Substitutions in a nanobody against a Devosiaceae response regulator

Target, a response regulator from Devosiaceae: MTKPNIFEGRRILVIEDDYWIMMDMINELQERGAEIVGPFPTVQKAVEMLEEGPDPDGAILDINVQGLRSYAVADVLKEKKIPFLFATGYDKSEVPAAYEDVPVFQKPVTATQIASVLIGG

Starting nanobody, numbered sequentially along the chain: QVQLQESGGGLVQPGGSLRLSCAASGDVFRISMVGWYRQSPGKQRELVATIMRDGETFHVYSVKGRFTISRENAKNAWYLQMNSLKPEDTGVYYCHAYIGKRGESWGQGTQVTVSS

The two are predicted to dock like this:
């Protein structure tokens, strides 16, 4: 009767400073059952939430947020063993070796790409 | 444990206003983020607005400029001021809180109906 919601029961952290891209991501995720942690337009607020609030089940990080690299968030997610991906509009050649194992997708990022990383599916 | 109770819903004409309240009780100091969600008939529950402990807010596009989430620290209460209401705002509005690392709480919901 009801087809599976691929993100049902999942808390997904979204970090994106472009309001319209952020809204597209939120809509895509919610239509498939996800609960949104955030969204956050700054690295600082995302780190603060990860320290004080819930651990998400996965995260989508814009690689550049308001001119800053989101690597501080990535470091926290790695420490907590939370799966995540980078979204970018830039050349992916600038990702440091420390994050070479992290998937990088060019925006717009699709629900299929997100699920492949965060759900393994 | 944190318990949330919404109030302030009702029937209102298009263009009207309502103020929803969410009162928290229990271990309220563990709340890290509060959000308002709404569910229209036949649709998934959707985010409307959030507010962090430090007062930083986010509003989805469909309500930005019309709705305002806020907090009253002294009362452990959160509000959603809804102005310029439209029929598409009709639905059940839920208060939601993240509690510590693994907890969350939802209110029972309050009906908002925008109709002439």
């Amino acid at each position: 009767m009801t087809k599976p919601n691929i993100f049902e029961g999942r808390r997904i952290l979204v970090i994106e400073d472009d309001y319209w891209i952020m809204m597209d991501m939120i809509n895509e995720l919610q239509e498939r059952g996800a609960e949104i942690v955030g969204p956050f337009p700054t690295v600082q607020k995302a780190v603060e939430m990860l320290e004080e609030g819930p651990d998400p089940d996965g995260a989508i990080l814009d690689i550049n947020v308001q001119g800053l690299r989101s690597y501080a968030v990535a470091d926290v997610l790695k420490e907590k063993k939370i799966p995540f991906l980078f979204a970018t509009g830039y050349d992916k050649s600038e990702v440091p070796a420390a994050y070479e194992d992290v998937p990088v997708f060019q925006k717009p990022v699709t629900a299929t790409q997100i699920a492949s990383v965060l759900i393994g599916g | 444990q944190v318990q949330l109770q919404e109030s302030g819903g009702g029937l209102v004409q298009p263009g009207g206003s309502l103020r929803l309240s969410c009162a928290a009780s229990g271990d309220v100091f563990r709340i890290s983020m509060v959000g308002w969600y709404r569910q229209s008939p036949g649709k998934q529950r959707e985010l409307v607005a959030t507010i962090m402990r430090d007062g930083e807010t986010f509003h989805v596009y469909s309500v930005k400029g019309r709705f305002t989430i806020s907090r009253e620290n002294a009362k452990n209460a959160w509000y959603l001021q809804m102005n310029s209401l439209k029929p598409e705002d009709t639905g059940v509005y839920y208060c939601h809180a993240y509690i510590g690392k693994r907890g969350e709480s939802w209110g029972q919901g309050t009906q908002v109906t925008v109709s002439s």

The structures here are computed rather than measured, so every effect on binding is a prediction too.

1. Q: What does F58->L do in the binder's CDR2? A: The design ranks lower than the start, which remains the incumbent. F58 lies against target Y19, M22, I26 and P39, whereas the leucine version has no reliable placement. Leucine probably fits this largely hydrophobic patch less well.

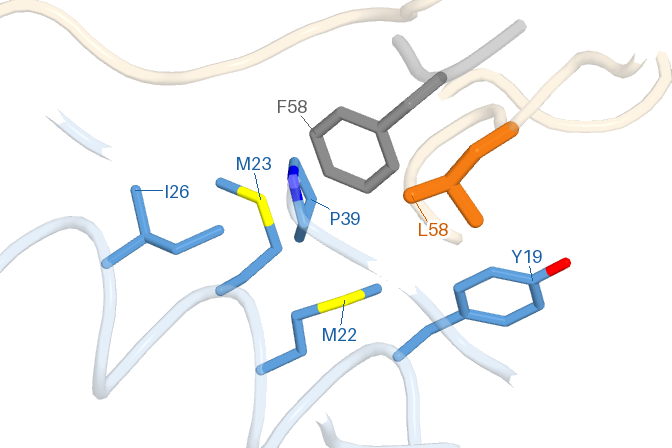
F58->L near target Y19, M22, I26 and P39, with the old side chain gray, the new one orange and target residues blue. The close-ups each come from a single predicted structure, whose polar contacts are dashed; a bond that most other predictions lack is treated as absent in the text.

2. Q: How does T50->S + F58->L + K101->Y + G103->W fare, across CDR2 and CDR3? A: It ranks lower. Binder K101 hydrogen-bonds to the backbone of target L50, E51 and G53, while T50 and G103 only graze the target. The new pose is uncertain, and with F58->L included, the other substitutions cannot be judged.

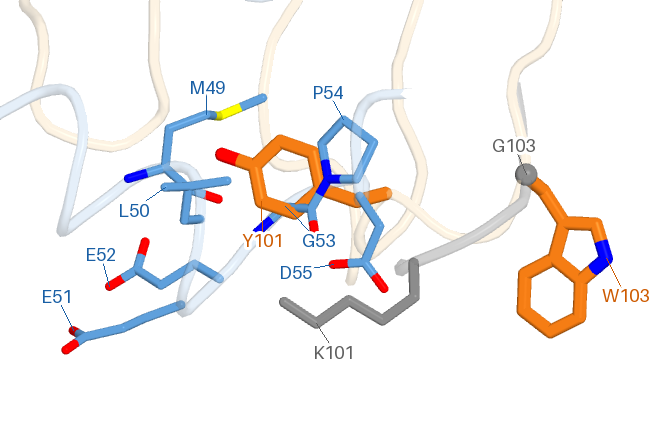
K101->Y + G103->W, overlaid on the earlier pose, beside target M49 through D55.

3. Q: What about D54->S, alone in CDR2? A: This ranks lower. Binder D54 forms a salt bridge with target K45 but also sits near the like-charged target E48. No dependable pose emerges for serine, though the result suggests that the attraction outweighs the repulsion.

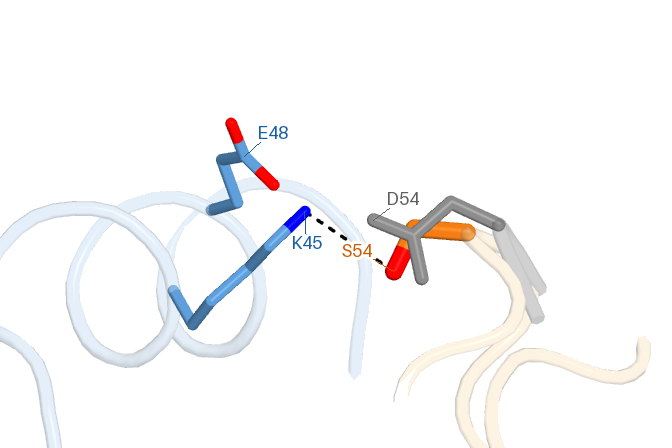
D54->S with target K45 and E48.

4. Q: Where does M52->E + F58->Y + Y98->V + K101->S land? A: Lower than the incumbent. Binder M52 rests on target F40 and K45, and binder Y98, in CDR3, meets target R11, E35 and P54. Glutamate may suit the F40 ring poorly, and valine lacks the hydroxyl to bond with E35, but the placement is too doubtful to tell.

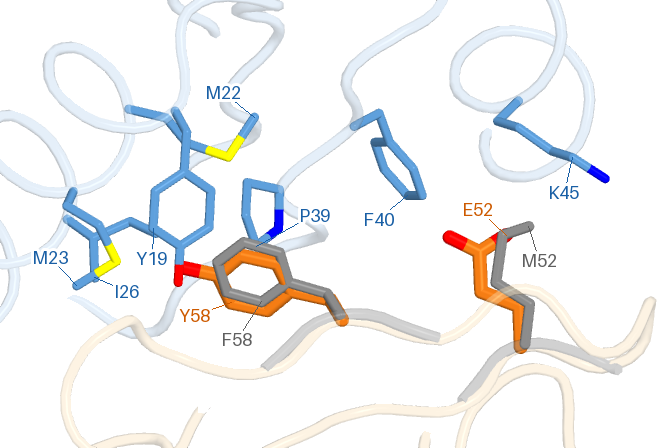
F58->Y + M52->E, overlaid on the earlier pose, near target Y19, M22, F40 and K45.

5. Q: What follows from D54->G + F58->V + H59->W + K101->M? A: The design ranks lower. It gives up the charge that pairs with target K45, the ring against target M22, and the amine near the target's L50 backbone. Any of these losses could matter, and the new contacts are unresolved.

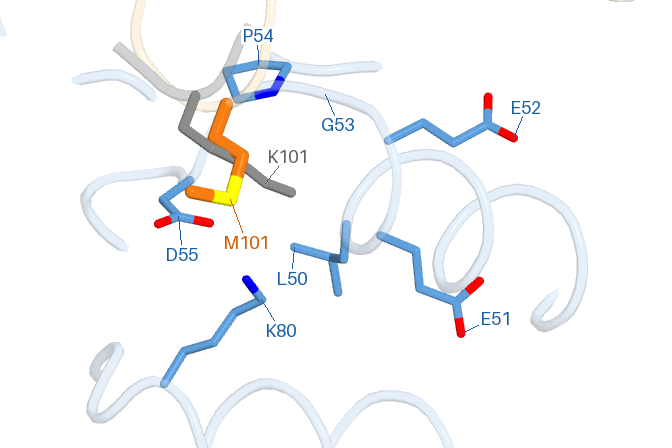
K101->M, overlaid on the earlier pose, with target L50 through D55 and K80.

6. Q: How does R30->S + M33->V + M52->F + E56->I compare, in CDR1 and CDR2? A: It ranks lower. In the incumbent, M33 touches target F40 and M49, M52 and E56 lean on target K45, and R30 has no lasting partner. The new shapes may disturb this packing, but there is no trustworthy pose to check.

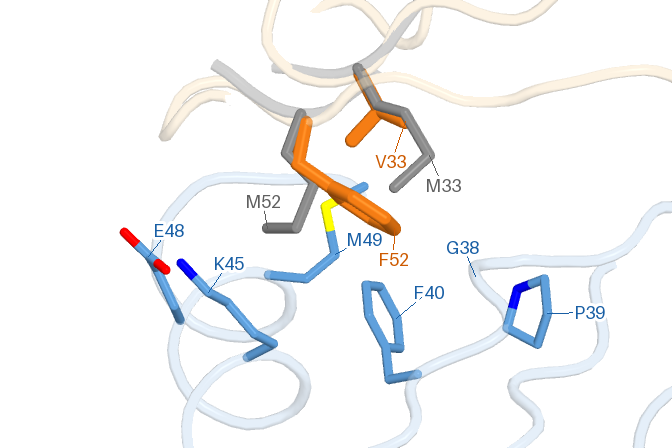
M52->F + M33->V, overlaid on the earlier pose, near target F40, K45 and M49.

7. Q: What happens with G100->E in CDR3? A: It ranks higher and becomes the incumbent. Glycine brushes target G53 and P54, and glutamate only brushes target E52, so local contacts do not explain the gain. The whole binder shifts, however. Its framework Y37 gains a hydrogen bond to the backbone of target I36, its Q44 meets target E8 and G33, and its D54 no longer sits close to target E48. These changes may outweigh lost packing on target M49 and K45.

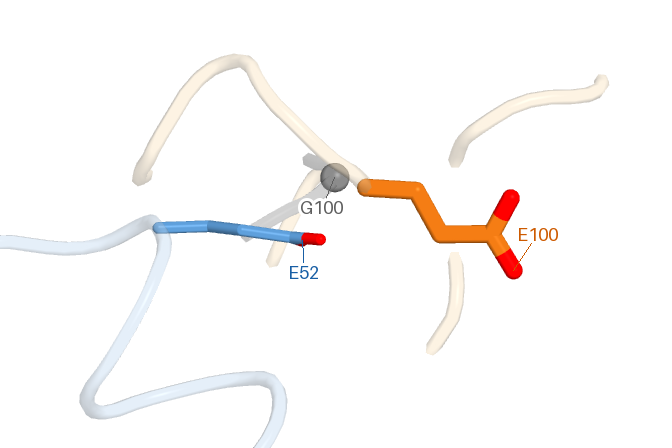
G100->E beside target E52, with the old binder overlaid on the new pose.

8. Q: What is the effect of F58->Q + G103->N? A: The design ranks far lower. Binder F58 now covers target Y19, M22, M23, I26 and P39, while G103 makes little contact. The variant cannot be placed reliably. A polar amide plausibly suits that greasy patch badly, though losing glycine's flexibility could also contribute.

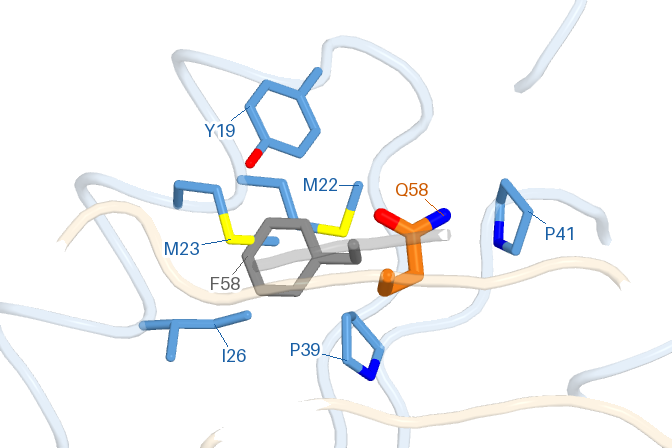
F58->Q among target Y19, M22, M23, I26 and P39.

9. Q: And T50->A + E104->R? A: This pair ranks far lower. Binder T50 merely skims target G38 and P39, but E104, in the binder's CDR3, forms a salt bridge with target R11. Reversing that charge would be expected to bring repulsion, although the pose is uncertain and neither substitution is tested alone.

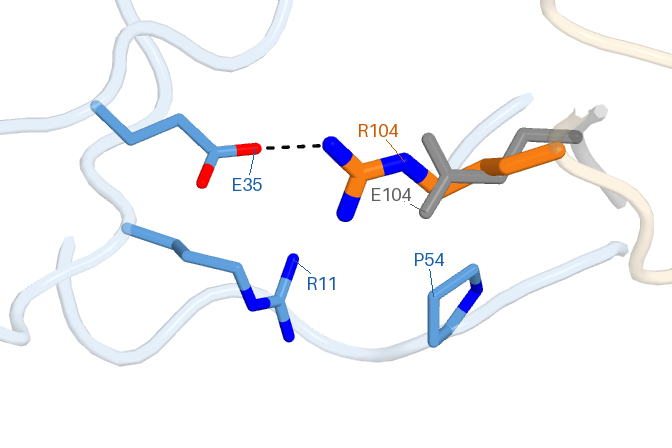
E104->R with target R11, E35 and P54.

10. Q: How does M33->Y + M52->F + F58->I + G103->A turn out? A: It ranks higher, and all four substitutions join the incumbent. Binder Y33 keeps the contact with target F40 and adds a hydrogen bond to the target's G38 backbone. Binder F52 reaches target F40 as well as P41 and K45. The smaller I58 sits on target M22, P39 and P41, and A103 grazes target P54. As the pose shifts, binder R53 and E56 gain salt bridges to target E52 and K45, respectively. Aromatic packing around F40 may help, but the credit belongs to the set.

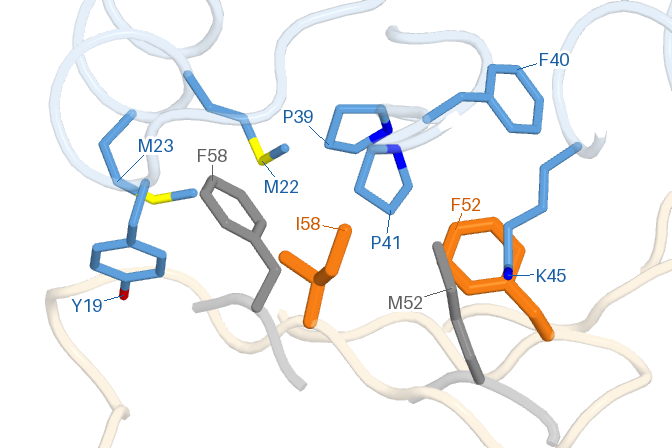
F58->I + M52->F against target M22, P39, F40, P41 and K45.

11. Q: What comes of T50->I + I58->T, both in CDR2? A: The design ranks far lower. Threonine brings a hydroxyl to the position facing nonpolar target M22, P39 and P41, and isoleucine adds bulk where T50 just reaches target G38. Poorer packing or crowding is plausible, but no clear pose distinguishes them.

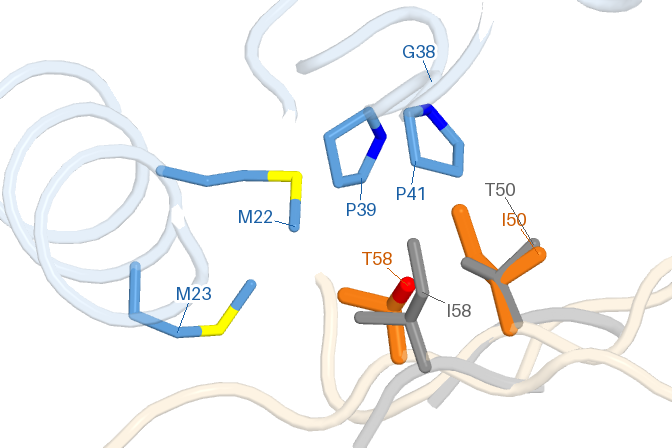
I58->T + T50->I near target M22, G38, P39 and P41.

12. Q: Where does R53->K + D54->N rank? A: Far lower. In the incumbent's CDR2, R53 pairs with target E48 and E52, and D54 with target K45. Lysine keeps the charge but has less reach and no forked guanidinium group, while asparagine is neutral. Both could weaken the pairing, though the new arrangement is undetermined.

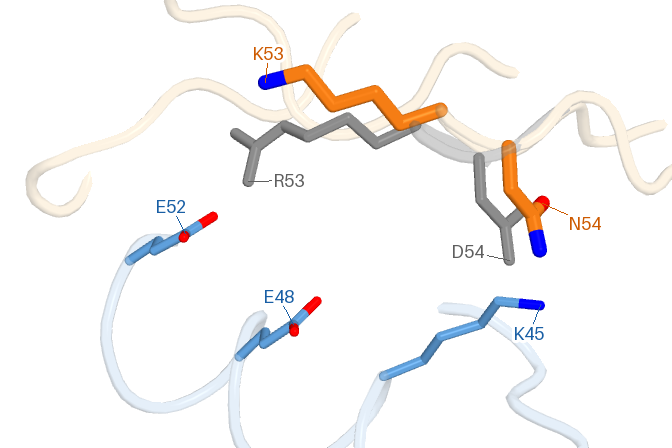
R53->K + D54->N facing target K45, E48 and E52.

13. Q: What does F52->L + Y98->V + I99->V + E100->D bring? A: It ranks far lower. Binder F52 covers target F40, P41 and K45, and binder Y98 now lies on target V37, M49 and P54. Every substitution shrinks a side chain, and the design finds no convincing placement. Losing the two rings is a likely, but unisolated, cause.

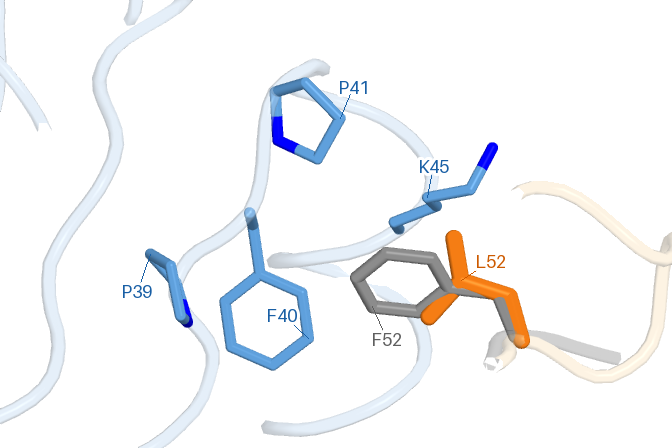
F52->L, overlaid on the earlier pose, with target P39, F40, P41 and K45.

14. Q: What about R53->L by itself? A: The design ranks far lower. The salt bridges to target E48 and E52 disappear, and leucine finds no steady partner. A new hydrogen bond from binder Y98 to target R11 does not compensate. This single substitution suggests that the acidic stretch of target helix favors a positive charge opposite it.

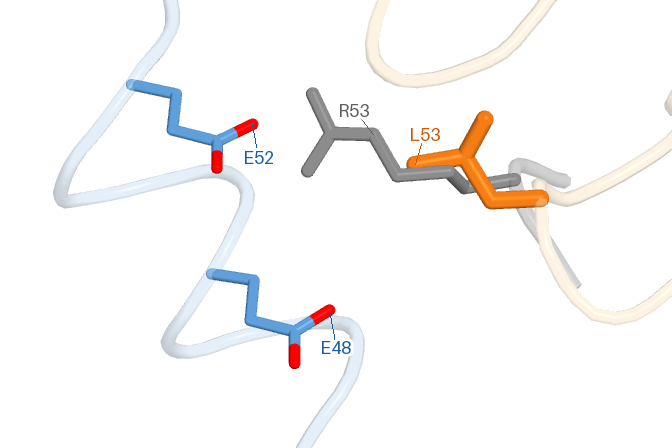
R53->L beside target E48 and E52.

15. Q: How does Y33->R + R53->N fare? A: It ranks lower. Binder R33 preserves the hydrogen bond to the target's G38 backbone but loses the packing on target F40. Binder N53 holds neither target E48 nor E52, and binder E100 stops packing against E52. This again fits a role for R53, although the missing ring may also count.

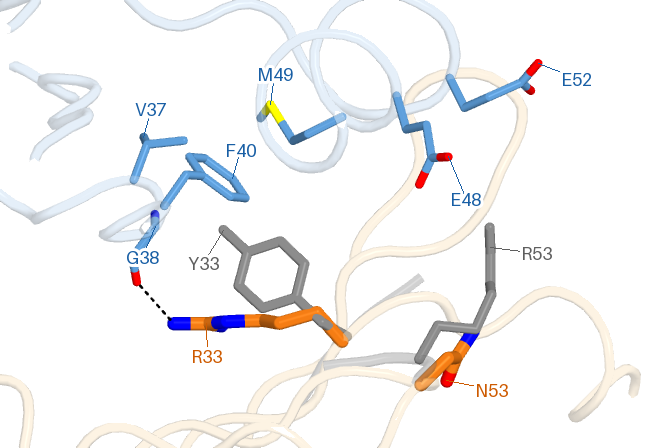
Y33->R + R53->N near target G38, F40, E48 and E52.

16. Q: What happens with S32->I + E100->K, in CDR1 and CDR3? A: The design ranks far higher and takes over as the incumbent. Where serine hardly reaches target E52, isoleucine lies against both E48 and E52. Binder K100 keeps the packing on E52 while removing a like-charge pairing, and binder R102 gains a hydrogen bond to the target's E51 backbone. Some contacts go, including binder R53's bridge to E52. Added packing and better charge matching probably help, in unknown shares.

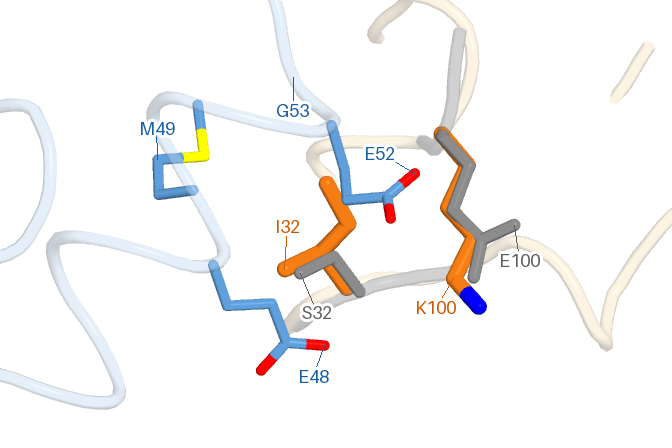
S32->I + E100->K with target E48, M49, E52 and G53.

17. Q: How does Y33->L + Y98->W + K100->L + A103->P compare? A: It ranks far lower. Binder L33 still touches target F40 but loses the hydrogen bond to G38. W98 keeps tyrosine's partners and adds target R11, L100 meets target E52 without a charge, and P103 has no stable contact. Binder I32 and R53 both lose target E48, and binder R102 loses its bond to the target's L50 backbone. The extra packing apparently cannot offset these losses.

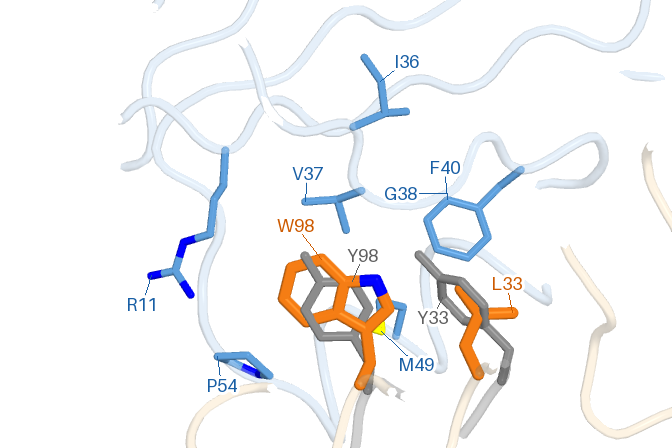
Y98->W + Y33->L near target R11, V37, G38, F40, M49 and P54.

18. Q: What follows from I32->T + T50->H + Y98->R + I99->V? A: This ranks far lower, so the incumbent stays. Threonine offers less nonpolar surface to target E48 and E52, and histidine may crowd target G38. Arginine replaces the ring on target V37, M49 and P54, possibly repelling target R11. Without a reliable pose, these remain conjectures.

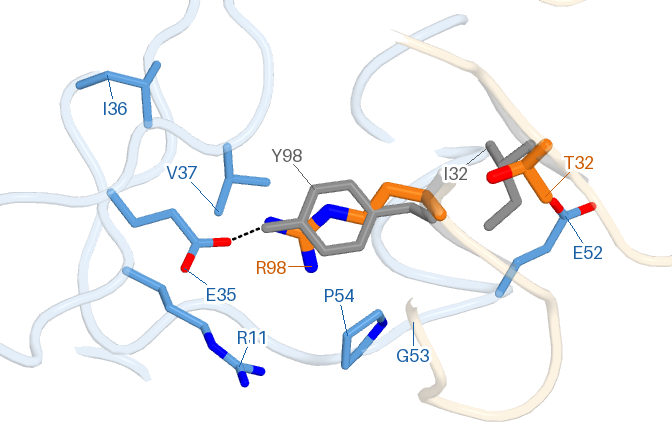
Y98->R + I32->T near target R11, V37, E52 and P54.

The best design overall is design 16, which ranks far higher than the start and has a confidently predicted interface. It carries S32->I + M33->Y + M52->F + F58->I + G100->K + G103->A.

Its sequence: QVQLQESGGGLVQPGGSLRLSCAASGDVFRIIYVGWYRQSPGKQRELVATIFRDGETIHVYSVKGRFTISRENAKNAWYLQMNSLKPEDTGVYYCHAYIKKRAESWGQGTQVTVSS

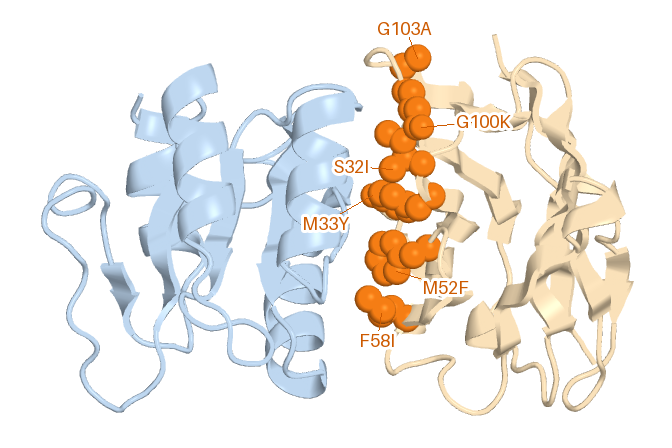
The whole final complex, with the target pale blue, the binder pale orange and side chains that differ from the start as orange spheres.

What does this target want from a binder? The predictions favor aromatic rings at binder positions 33 and 52 around target F40, with Y33 also bonding to the target's G38 backbone. They favor tyrosine at 98 over target V37, M49 and P54, and a well-fitting hydrophobic side chain at 58 against target M22 and P39. Binder H59, V60, Y61 and K64 contact the target helix bearing Y19, though none is tested alone.

Around this core, the predictions favor matched charges: binder R53 with target E48, D54 and E56 with target K45, and E104 with target R11. Binder I32 and K100 together suit the surface around target E52, while binder K101 and R102 bond to the neighboring backbone. The rankings argue against removing the charges at 53 and 54. Less directly, since those substitutions come in groups, they also discourage reversing the charge at 104, making 58 polar, or giving up the rings at 33, 52 and 98.